# Substitutions in a nanobody against kinesin light chain

The target was kinesin light chain from Prymnesiophyceae, possibly a single domain of it: MGARVHALFGSGRYSEALNVAEQQMRLLKESYGVSHHEYATAMNNVATLYQALGRYKEAEPLLLEASRIQERTLGNDHPHTVASLSNLATVYEAMGESARAAAMQKLVKEMKVTWEKKQKAASKGRR

The starting nanobody, numbered sequentially along its chain, was: QVQLQESGGGLVQAGGSLRLSCAASERLDDDYSVGWFRQAPGREREFLAQIDLWLGSTYYAESVKDRTTISRDNAKNTVYLEMNNLNADDTGIYFCAAIRFGKYPIPPLFEYWGQGTQVTVSS

Co-folded model of the target and the binder:
């Protein structure tokens, strides 16, 4: 599935890519349920296409929900959670919501620091 | 204000390889992603590859991922594009671009663009 969406996206055919990505998102919801990271990945894909089409109000709820799923399944500071919130910051900037964008950017930076500290501690513990 | 400068373009033989550099006027911190794009005459700008500067995660266009590598230096001042097995369809102007906090390669959202470097593939 991802290959077709990626091909359409790469050629700038965003509306066609969106139709395919939404179908895939629905199928993943049915297959994995709403609390699975594969469903969150599909939501990020659809949100990316909404951003490419300038449809930021539709992208926002998908990125928020994807981040909540990732927080529950992977952790608050996991790179996938960071990615969803990073994209959400760009959505808020595009919508002119500078205060929400800045708050999200600050949170993302803190999450990256926390992740790096956890990786350092884990690598030292494995000697 | 970040300024980007591509280098490494020029004439390359078919079947050969290219290595392009994108130098930033100042260090790009972990919040940036850098992408490479190209534009052939009469065609729209095409995404090639992107790298996230935090963890080095990469994203490639399906059409080129089997022969393309994007990378960065340790200081995060320069991002490289390597492409192998070149052919005439690879001729065009190659651009690097940067976006802060963006994860996916959405061309209208990239904030900073280089001026481009010409790559010409001869048979």
């Amino acid at each position: 599935m991802g290959a077709r969406v990626h091909a359409l996206f790469g050629s700038g055919r965003y509306s066609e890519a969106l139709n395919v990505a939404e179908q895939q998102m629905r199928l993943l919801k049915e297959s994995y349920g709403v609390s699975h990271h594969e469903y969150a990945t599909a939501m990020n894909n659809v949100a990316t296409l909404y951003q490419a089409l300038g449809r930021y109000k539709e992208a926002e709820p998908l990125l928020l929900e994807a981040s909540r799923i990732q927080e529950r399944t992977l952790g608050n500071d996991h790179p996938h959670t960071v990615a969803s919130l990073s994209n959400l910051a760009t959505v808020y900037e595009a919508m002119g919501e500078s205060a929400r964008a800045a708050a999200m950017q600050k949170l993302v930076k803190e999450m990256k620091v926390t992740w790096e500290k956890k990786q350092k501690a884990a690598s030292k513990g494995r000697r | 204000q970040v300024q980007l400068q591509e280098s490494g373009g020029g004439l390359v033989q078919a079947g050969g390889s290219l290595r392009l550099s994108c130098a930033a006027s100042e260090r790009l911190d972990d919040d940036y992603s850098v992408g490479w794009f190209r534009q052939a005459p009469g065609r729209e700008r095409e995404f090639l590859a992107q790298i996230d500067l935090w963890l080095g995660s990469t994203y490639y266009a399906e059409s080129v991922k089997d022969r393309t590598t994007i990378s960065r230096d340790n200081a995060k001042n320069t991002v490289y594009l390597e492409m192998n097995n070149l052919n005439a369809d690879d001729t065009g102007i190659y651009f690097c671009a940067a976006i802060r906090f963006g994860k996916y390669p959405i061309p209208p959202l990239f904030e900073y663009w280089g001026q481009g470097t010409q790559v010409t593939v001869s048979s």

All structures and effects on binding were predicted by computer, and none was measured.

(1) The first mutant carried L55G in CDR2, where the binder's Leu55 had rested against target Pro79. It ranked far worse than the starting design and could not be placed reliably on the target. Glycine offers no side chain to cover the proline ring and also loosens the backbone, and either effect may have contributed.

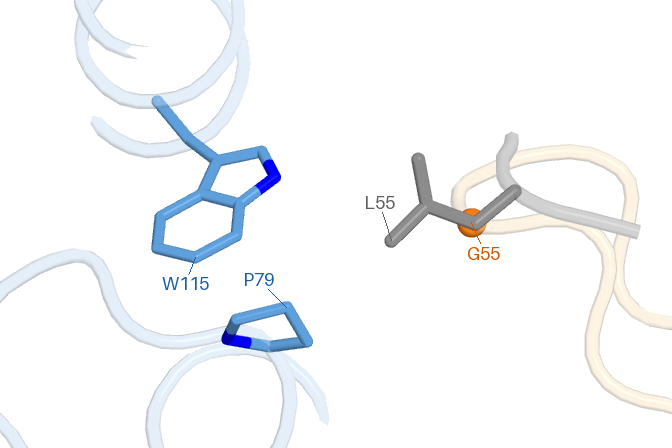
L55G laid onto the earlier pose near target Pro79 and Trp115, with the old side chain in gray, the new residue in orange and target residues in blue. Throughout, dashed lines are the polar contacts of just the one model drawn; the text follows the consensus of the predictions, so the two can differ.

(2) W54R and I106V were made together. In CDR2, Trp54 had touched target Pro79, Val82, Lys112 and Trp115 and hydrogen-bonded to Glu116; in CDR3, Ile106 had met target Phe9, Thr48, Gln51 and Ala52. The calculation strongly disfavored the pair and gave no dependable binding geometry. Arginine would bring a positive charge to a largely nonpolar patch beside Lys112, and valine would shorten a hydrophobic contact, but their effects were not separated.

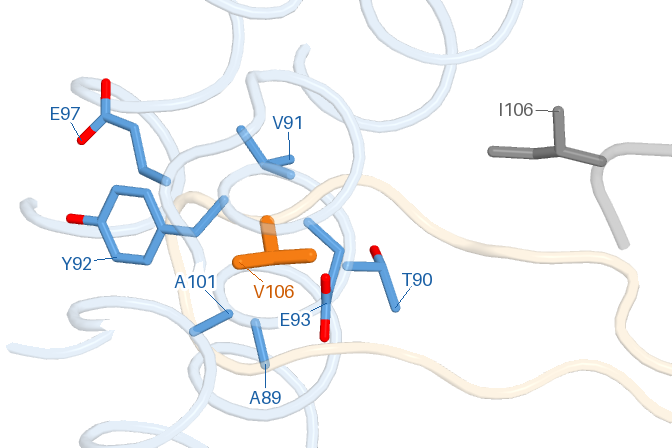
I106V laid onto the earlier pose, with target residues including Thr90, Tyr92 and Glu93.

(3) I106Y alone replaced the same isoleucine, next to target Phe9, Thr48, Gln51 and Ala52. This mutant ranked better than the starting design and became the running best. Tyr106 lay against target Val5, His6, Asn45 and Thr48 and hydrogen-bonded to Asn45. Binder Phe47 gained contact with target His6 and binder Asp30 a salt bridge to Lys112, while Tyr104 in CDR3 lost its packing. A ring with a polar tip probably suited this partly polar surface.

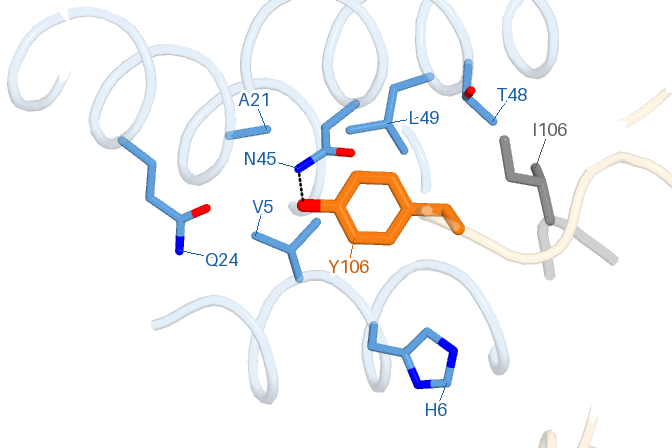
I106Y, with the old binder laid onto the new pose, near target Val5, His6, Asn45 and Thr48.

(4) Y104L was combined with P107I. In the running best, Tyr104 had only grazed target Ala83 and Asn87, and Pro107 had leaned on His6 and Phe9. The ranking was essentially unchanged, and the mutant was not kept. Leu104 remained marginal, whereas Ile107 added target Val5 and Asn45 and a backbone hydrogen bond to Thr48. The nanobody framework also reached target Gly10 and Arg13. Contacts lost by binder Pro105 and Tyr106 may have offset these gains.

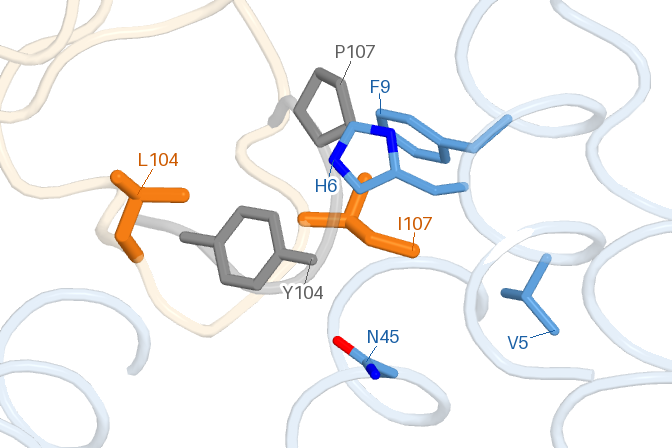
P107I and Y104L, with target Val5, His6, Phe9 and Asn45.

(5) P108L changed a CDR3 proline that had made only glancing contact with target Phe9 and Thr48. The mutant ranked far below the running best. Leu108 did settle against Phe9, but binder Tyr106 lost its packing with target Asn45. The proline may therefore have mattered chiefly for loop shape, restricting the backbone so that its neighbors met the target.

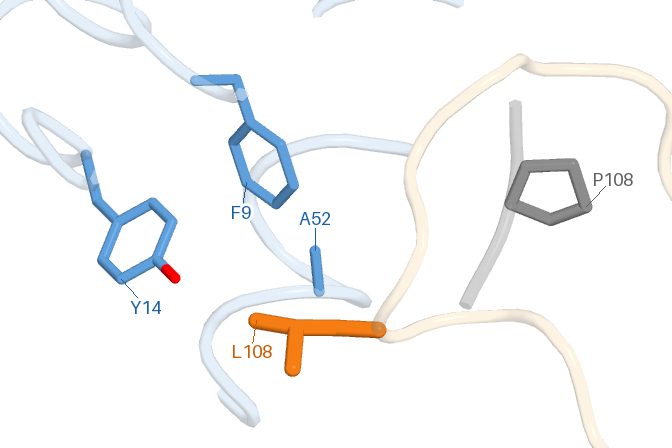
P108L, with the old binder laid onto the new pose, near target Phe9, Tyr14 and Ala52.

(6) R100L removed an arginine lying near the like charge of target Lys109, and P105A replaced a proline that had touched target Asn45. Together they were heavily disfavored, and the model of the complex was too uncertain to read. Any relief of repulsion was apparently outweighed, perhaps by a more flexible CDR3 or by the loss of some other role of Arg100.

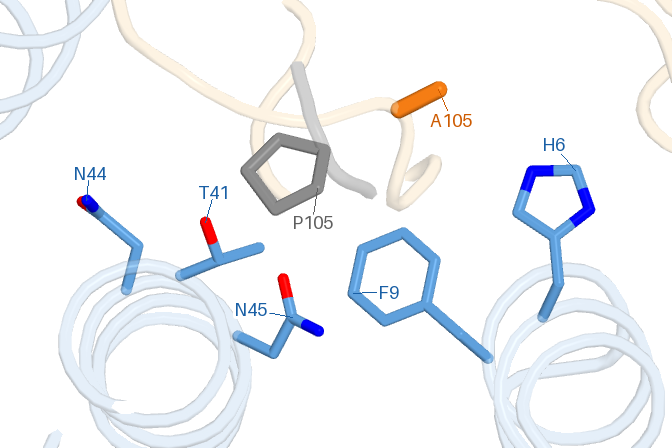
P105A laid onto the earlier pose, with target His6, Phe9, Thr41, Asn44 and Asn45.

(7) Y104W and L109W enlarged Tyr104, at the fringe of target Ala83 and Asn87, and Leu109, which had sat against target Ala52. This mutant ranked much worse. No trustworthy arrangement of the partners emerged, so crowding by one or both indole rings remained a conjecture.

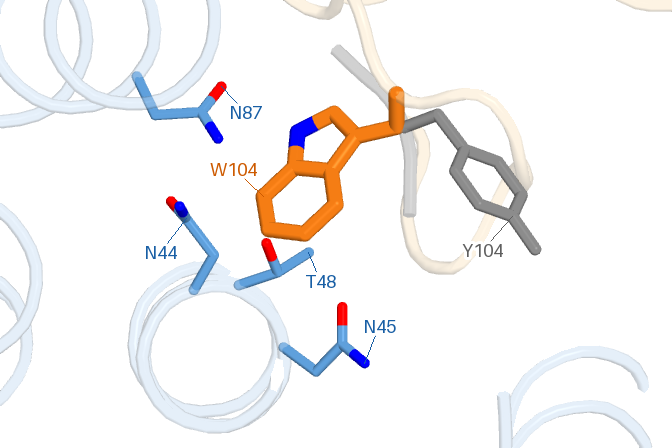
Y104W, with target Asn44, Asn45, Thr48 and Asn87.

(8) The next mutant joined D31G to P107Y. Asp31 in CDR1 had formed salt bridges with target Lys109 and Lys112, and Pro107 had contacted target His6 and Phe9. The calculation disfavored it by a wide margin and left its position on the target unresolved. Glycine removed a charge complementary to the lysines, and tyrosine may have been too bulky at 107; either could explain the result.

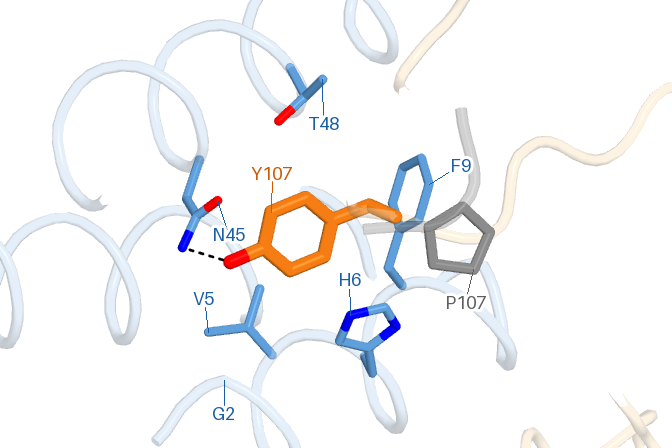
P107Y, with target Val5, His6, Phe9, Asn45 and Thr48.

(9) P107I was paired with E111K. Pro107 had lain against target His6 and Phe9, while Glu111 had no lasting contact with the target. The pair was favored and was carried forward in the new running best. Ile107 kept the proline's partners and added Val5, and Lys111 stayed out of steady contact. Binder Phe37 and Arg45 engaged target Gly10, binder Tyr59 met His6, and Tyr106 of the loop gave up Val5 and His6. Broader hydrophobic coverage was a plausible cause, but P107I had brought no gain alongside Y104L, so the charge reversal may also have counted.

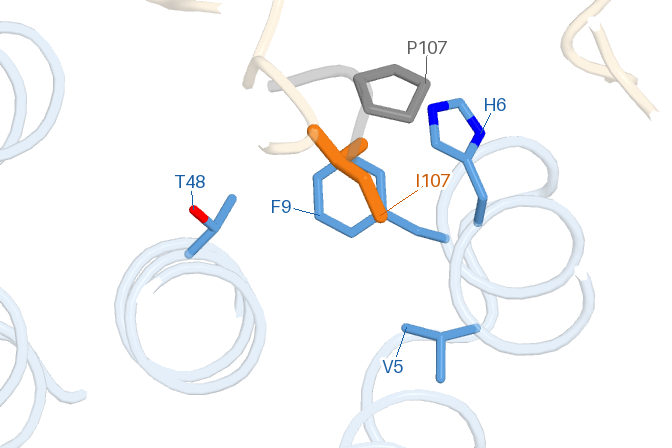
P107I, with target Val5, His6, Phe9 and Thr48.

(10) D30Y was made with R100N. Asp30 had held target Lys112 through a backbone hydrogen bond and a salt bridge, although it lay near the like charge of Glu116; Arg100 had brushed target Thr90. The mutant ranked far worse than the running best, with no reliable model of the complex. A disturbed contact at Lys112 was one possible cause, but the substitution at 100 could not be excluded.

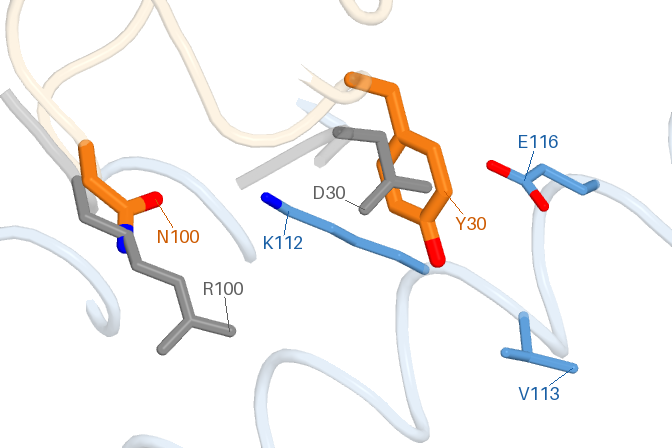
D30Y and R100N, with target Lys112, Val113 and Glu116.

(11) D30E and R100E lengthened the acid paired with target Lys112 and reversed the charge beside target Thr90. The combination was strongly disfavored. Glu30 made only faint contact with Lys112, and Glu100 still just skimmed Thr90. Binder Lys103 lost its backbone hydrogen bond to target Asn87, and Ile107 its contact with target Val5. Keeping the charge at 30 did not preserve the bonds there, which suggested that side-chain length mattered, though R100E might equally have been responsible.

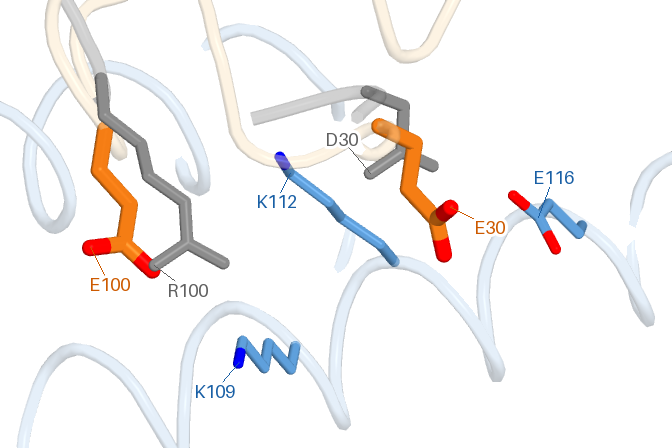
D30E and R100E, with target Lys109, Lys112 and Glu116.

(12) D30Y was combined with Q50L, altering the partner of target Lys112 and a CDR2 glutamine in light contact with target His6. The result ranked far worse. Tyr30 scarcely reached Lys112 or Glu116, and Leu50 found no steady partner. Binder Phe47 left His6, and Tyr106 exchanged target Thr41 and a hydrogen bond to Gln70 for contact with Asn45. Losses at both ends of the interface suggested that each substitution could have done harm.

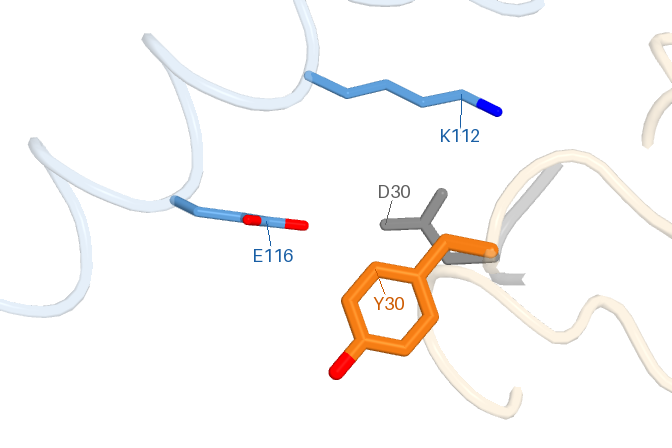
D30Y, with target Lys112 and Glu116.

(13) In another pairing, D30Y accompanied Y59N. Asp30 had bonded to target Lys112, and Tyr59 had rested on target His6. The calculation placed this mutant far behind the running best. Tyr30 lay against Lys112 without the former polar bonds, and Asn59 hydrogen-bonded to His6. Hydrogen bonds from binder Arg45 to target Gly10 and from binder Tyr106 to target Gln70 disappeared. D30Y had now fared badly with different partners, which implicated it without isolating it.

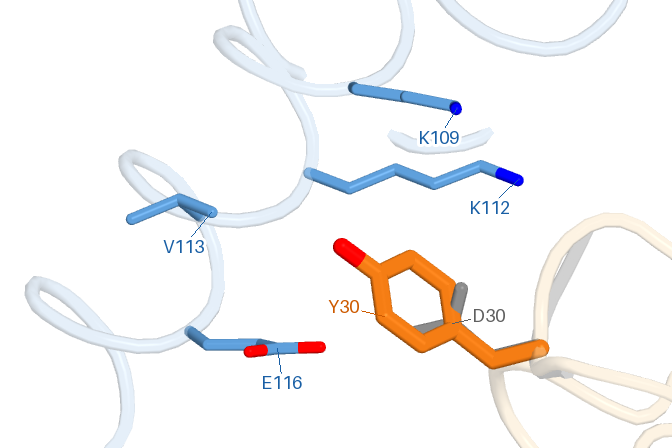
D30Y, with target Lys109, Lys112, Val113 and Glu116.

(14) L55H and Y104N put polar side chains in place of Leu55, against target Pro79, and Tyr104, at the edge of target Ala83. They were sharply disfavored. His55 touched target Pro79 and Trp115, and Asn104 hydrogen-bonded to target Asn45, but the nanobody shifted, and its Arg45 and Phe47 lost hold of target Gly10 and His6. The new local contacts probably came at the expense of the overall fit.

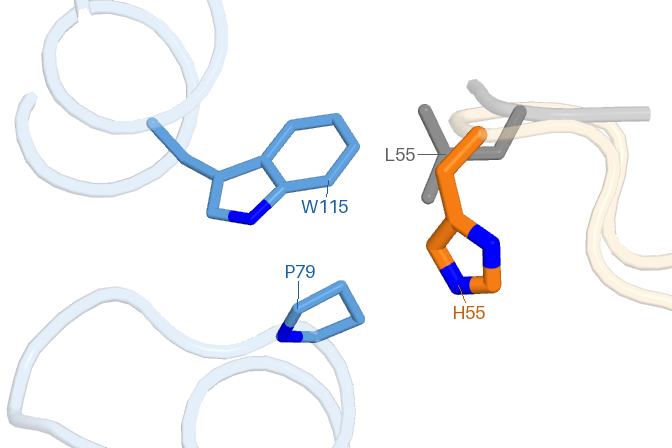
L55H, with target Pro79 and Trp115.

(15) K103G was made with Y104L. Lys103 had touched target Ala83 and Ser86, bonded through its backbone to Asn87 and lain near the positive Lys112; Tyr104 had only skirted Ala83. The mutant ranked better and became the running best. Both new residues merely grazed Ala83, but binder Ile99, Phe101 and Tyr106 gained contact with target Thr90, Lys109 and Ser84, respectively. Binder Asp30 lost its salt bridge. Less bulk and less repulsion may have let CDR3 settle closer, although neither substitution was tested alone.

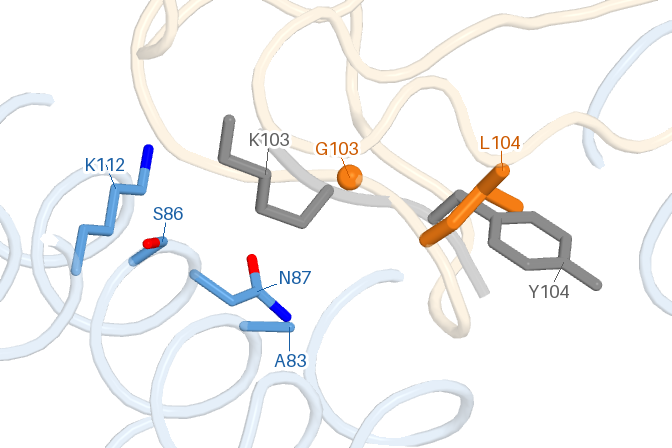
K103G and Y104L, with target Ala83, Ser86, Asn87 and Lys112.

(16) D31N was coupled with Y106W. Asp31 had formed a salt bridge with target Lys112. Tyr106 had sat among target Thr41, Asn44, Ala83 and Ser84, hydrogen-bonding to Gln70, Ser84 and the backbone of His80. The calculation showed no clear preference, and the running best was retained. Asn31 hydrogen-bonded to Lys112, while Trp106 kept the same packing and traded the tyrosine's hydrogen bonds for one to target Asn87. Each replacement may have been adequate, or opposing effects may have cancelled.

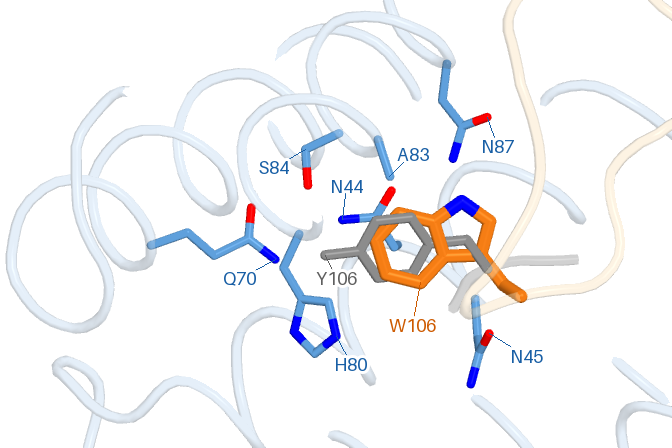
Y106W, with target Asn44, Gln70, His80, Ala83, Ser84 and Asn87.

The best design overall was mutant 15, which carried K103G, Y104L, I106Y, P107I and E111K, all in CDR3. It ranked far better than the starting nanobody, and its interface was predicted with confidence.

Its sequence was: QVQLQESGGGLVQAGGSLRLSCAASERLDDDYSVGWFRQAPGREREFLAQIDLWLGSTYYAESVKDRTTISRDNAKNTVYLEMNNLNADDTGIYFCAAIRFGGLPYIPLFKYWGQGTQVTVSS

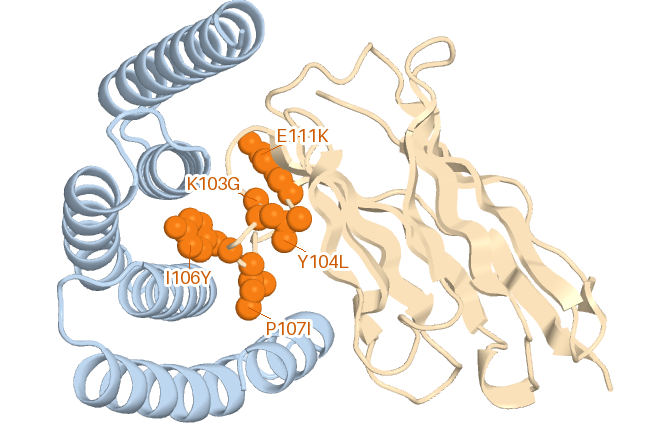
The whole final complex, with the target in pale blue, the binder in pale orange and the side chains that differ from the start as orange spheres.

The predictions favored a binder that spread aromatic and aliphatic side chains across the target's helices. Binder Trp54 and Leu55 covered the patch around target Pro79, and Phe101, never varied, lay against target Ser86, Gln105, Val108 and Lys109. Position 106 suited an aromatic ring able to hydrogen-bond, and tyrosine there was the only gain traced to a single substitution. Binder Ile107 and Leu109 supplied nonpolar contact around target Phe9, while the framework met target His6, Gly10 and Arg13. Near target Lys112, the predictions favored aspartate at binder position 30, apparently more for its backbone hydrogen bond than its salt bridge, and aspartate or possibly asparagine at 31. Glycine at 103 and leucine at 104 were favored as a pair.

The clearest substitutions to avoid were L55G and P108L, each strongly disfavored alone. Paired substitutions also argued, less directly, against replacing binder Asp30, Trp54, Arg100 or Pro105, and against introducing larger aromatic rings at 104, 107 or 109. New local contacts did not reliably improve predicted binding when established ones were lost elsewhere.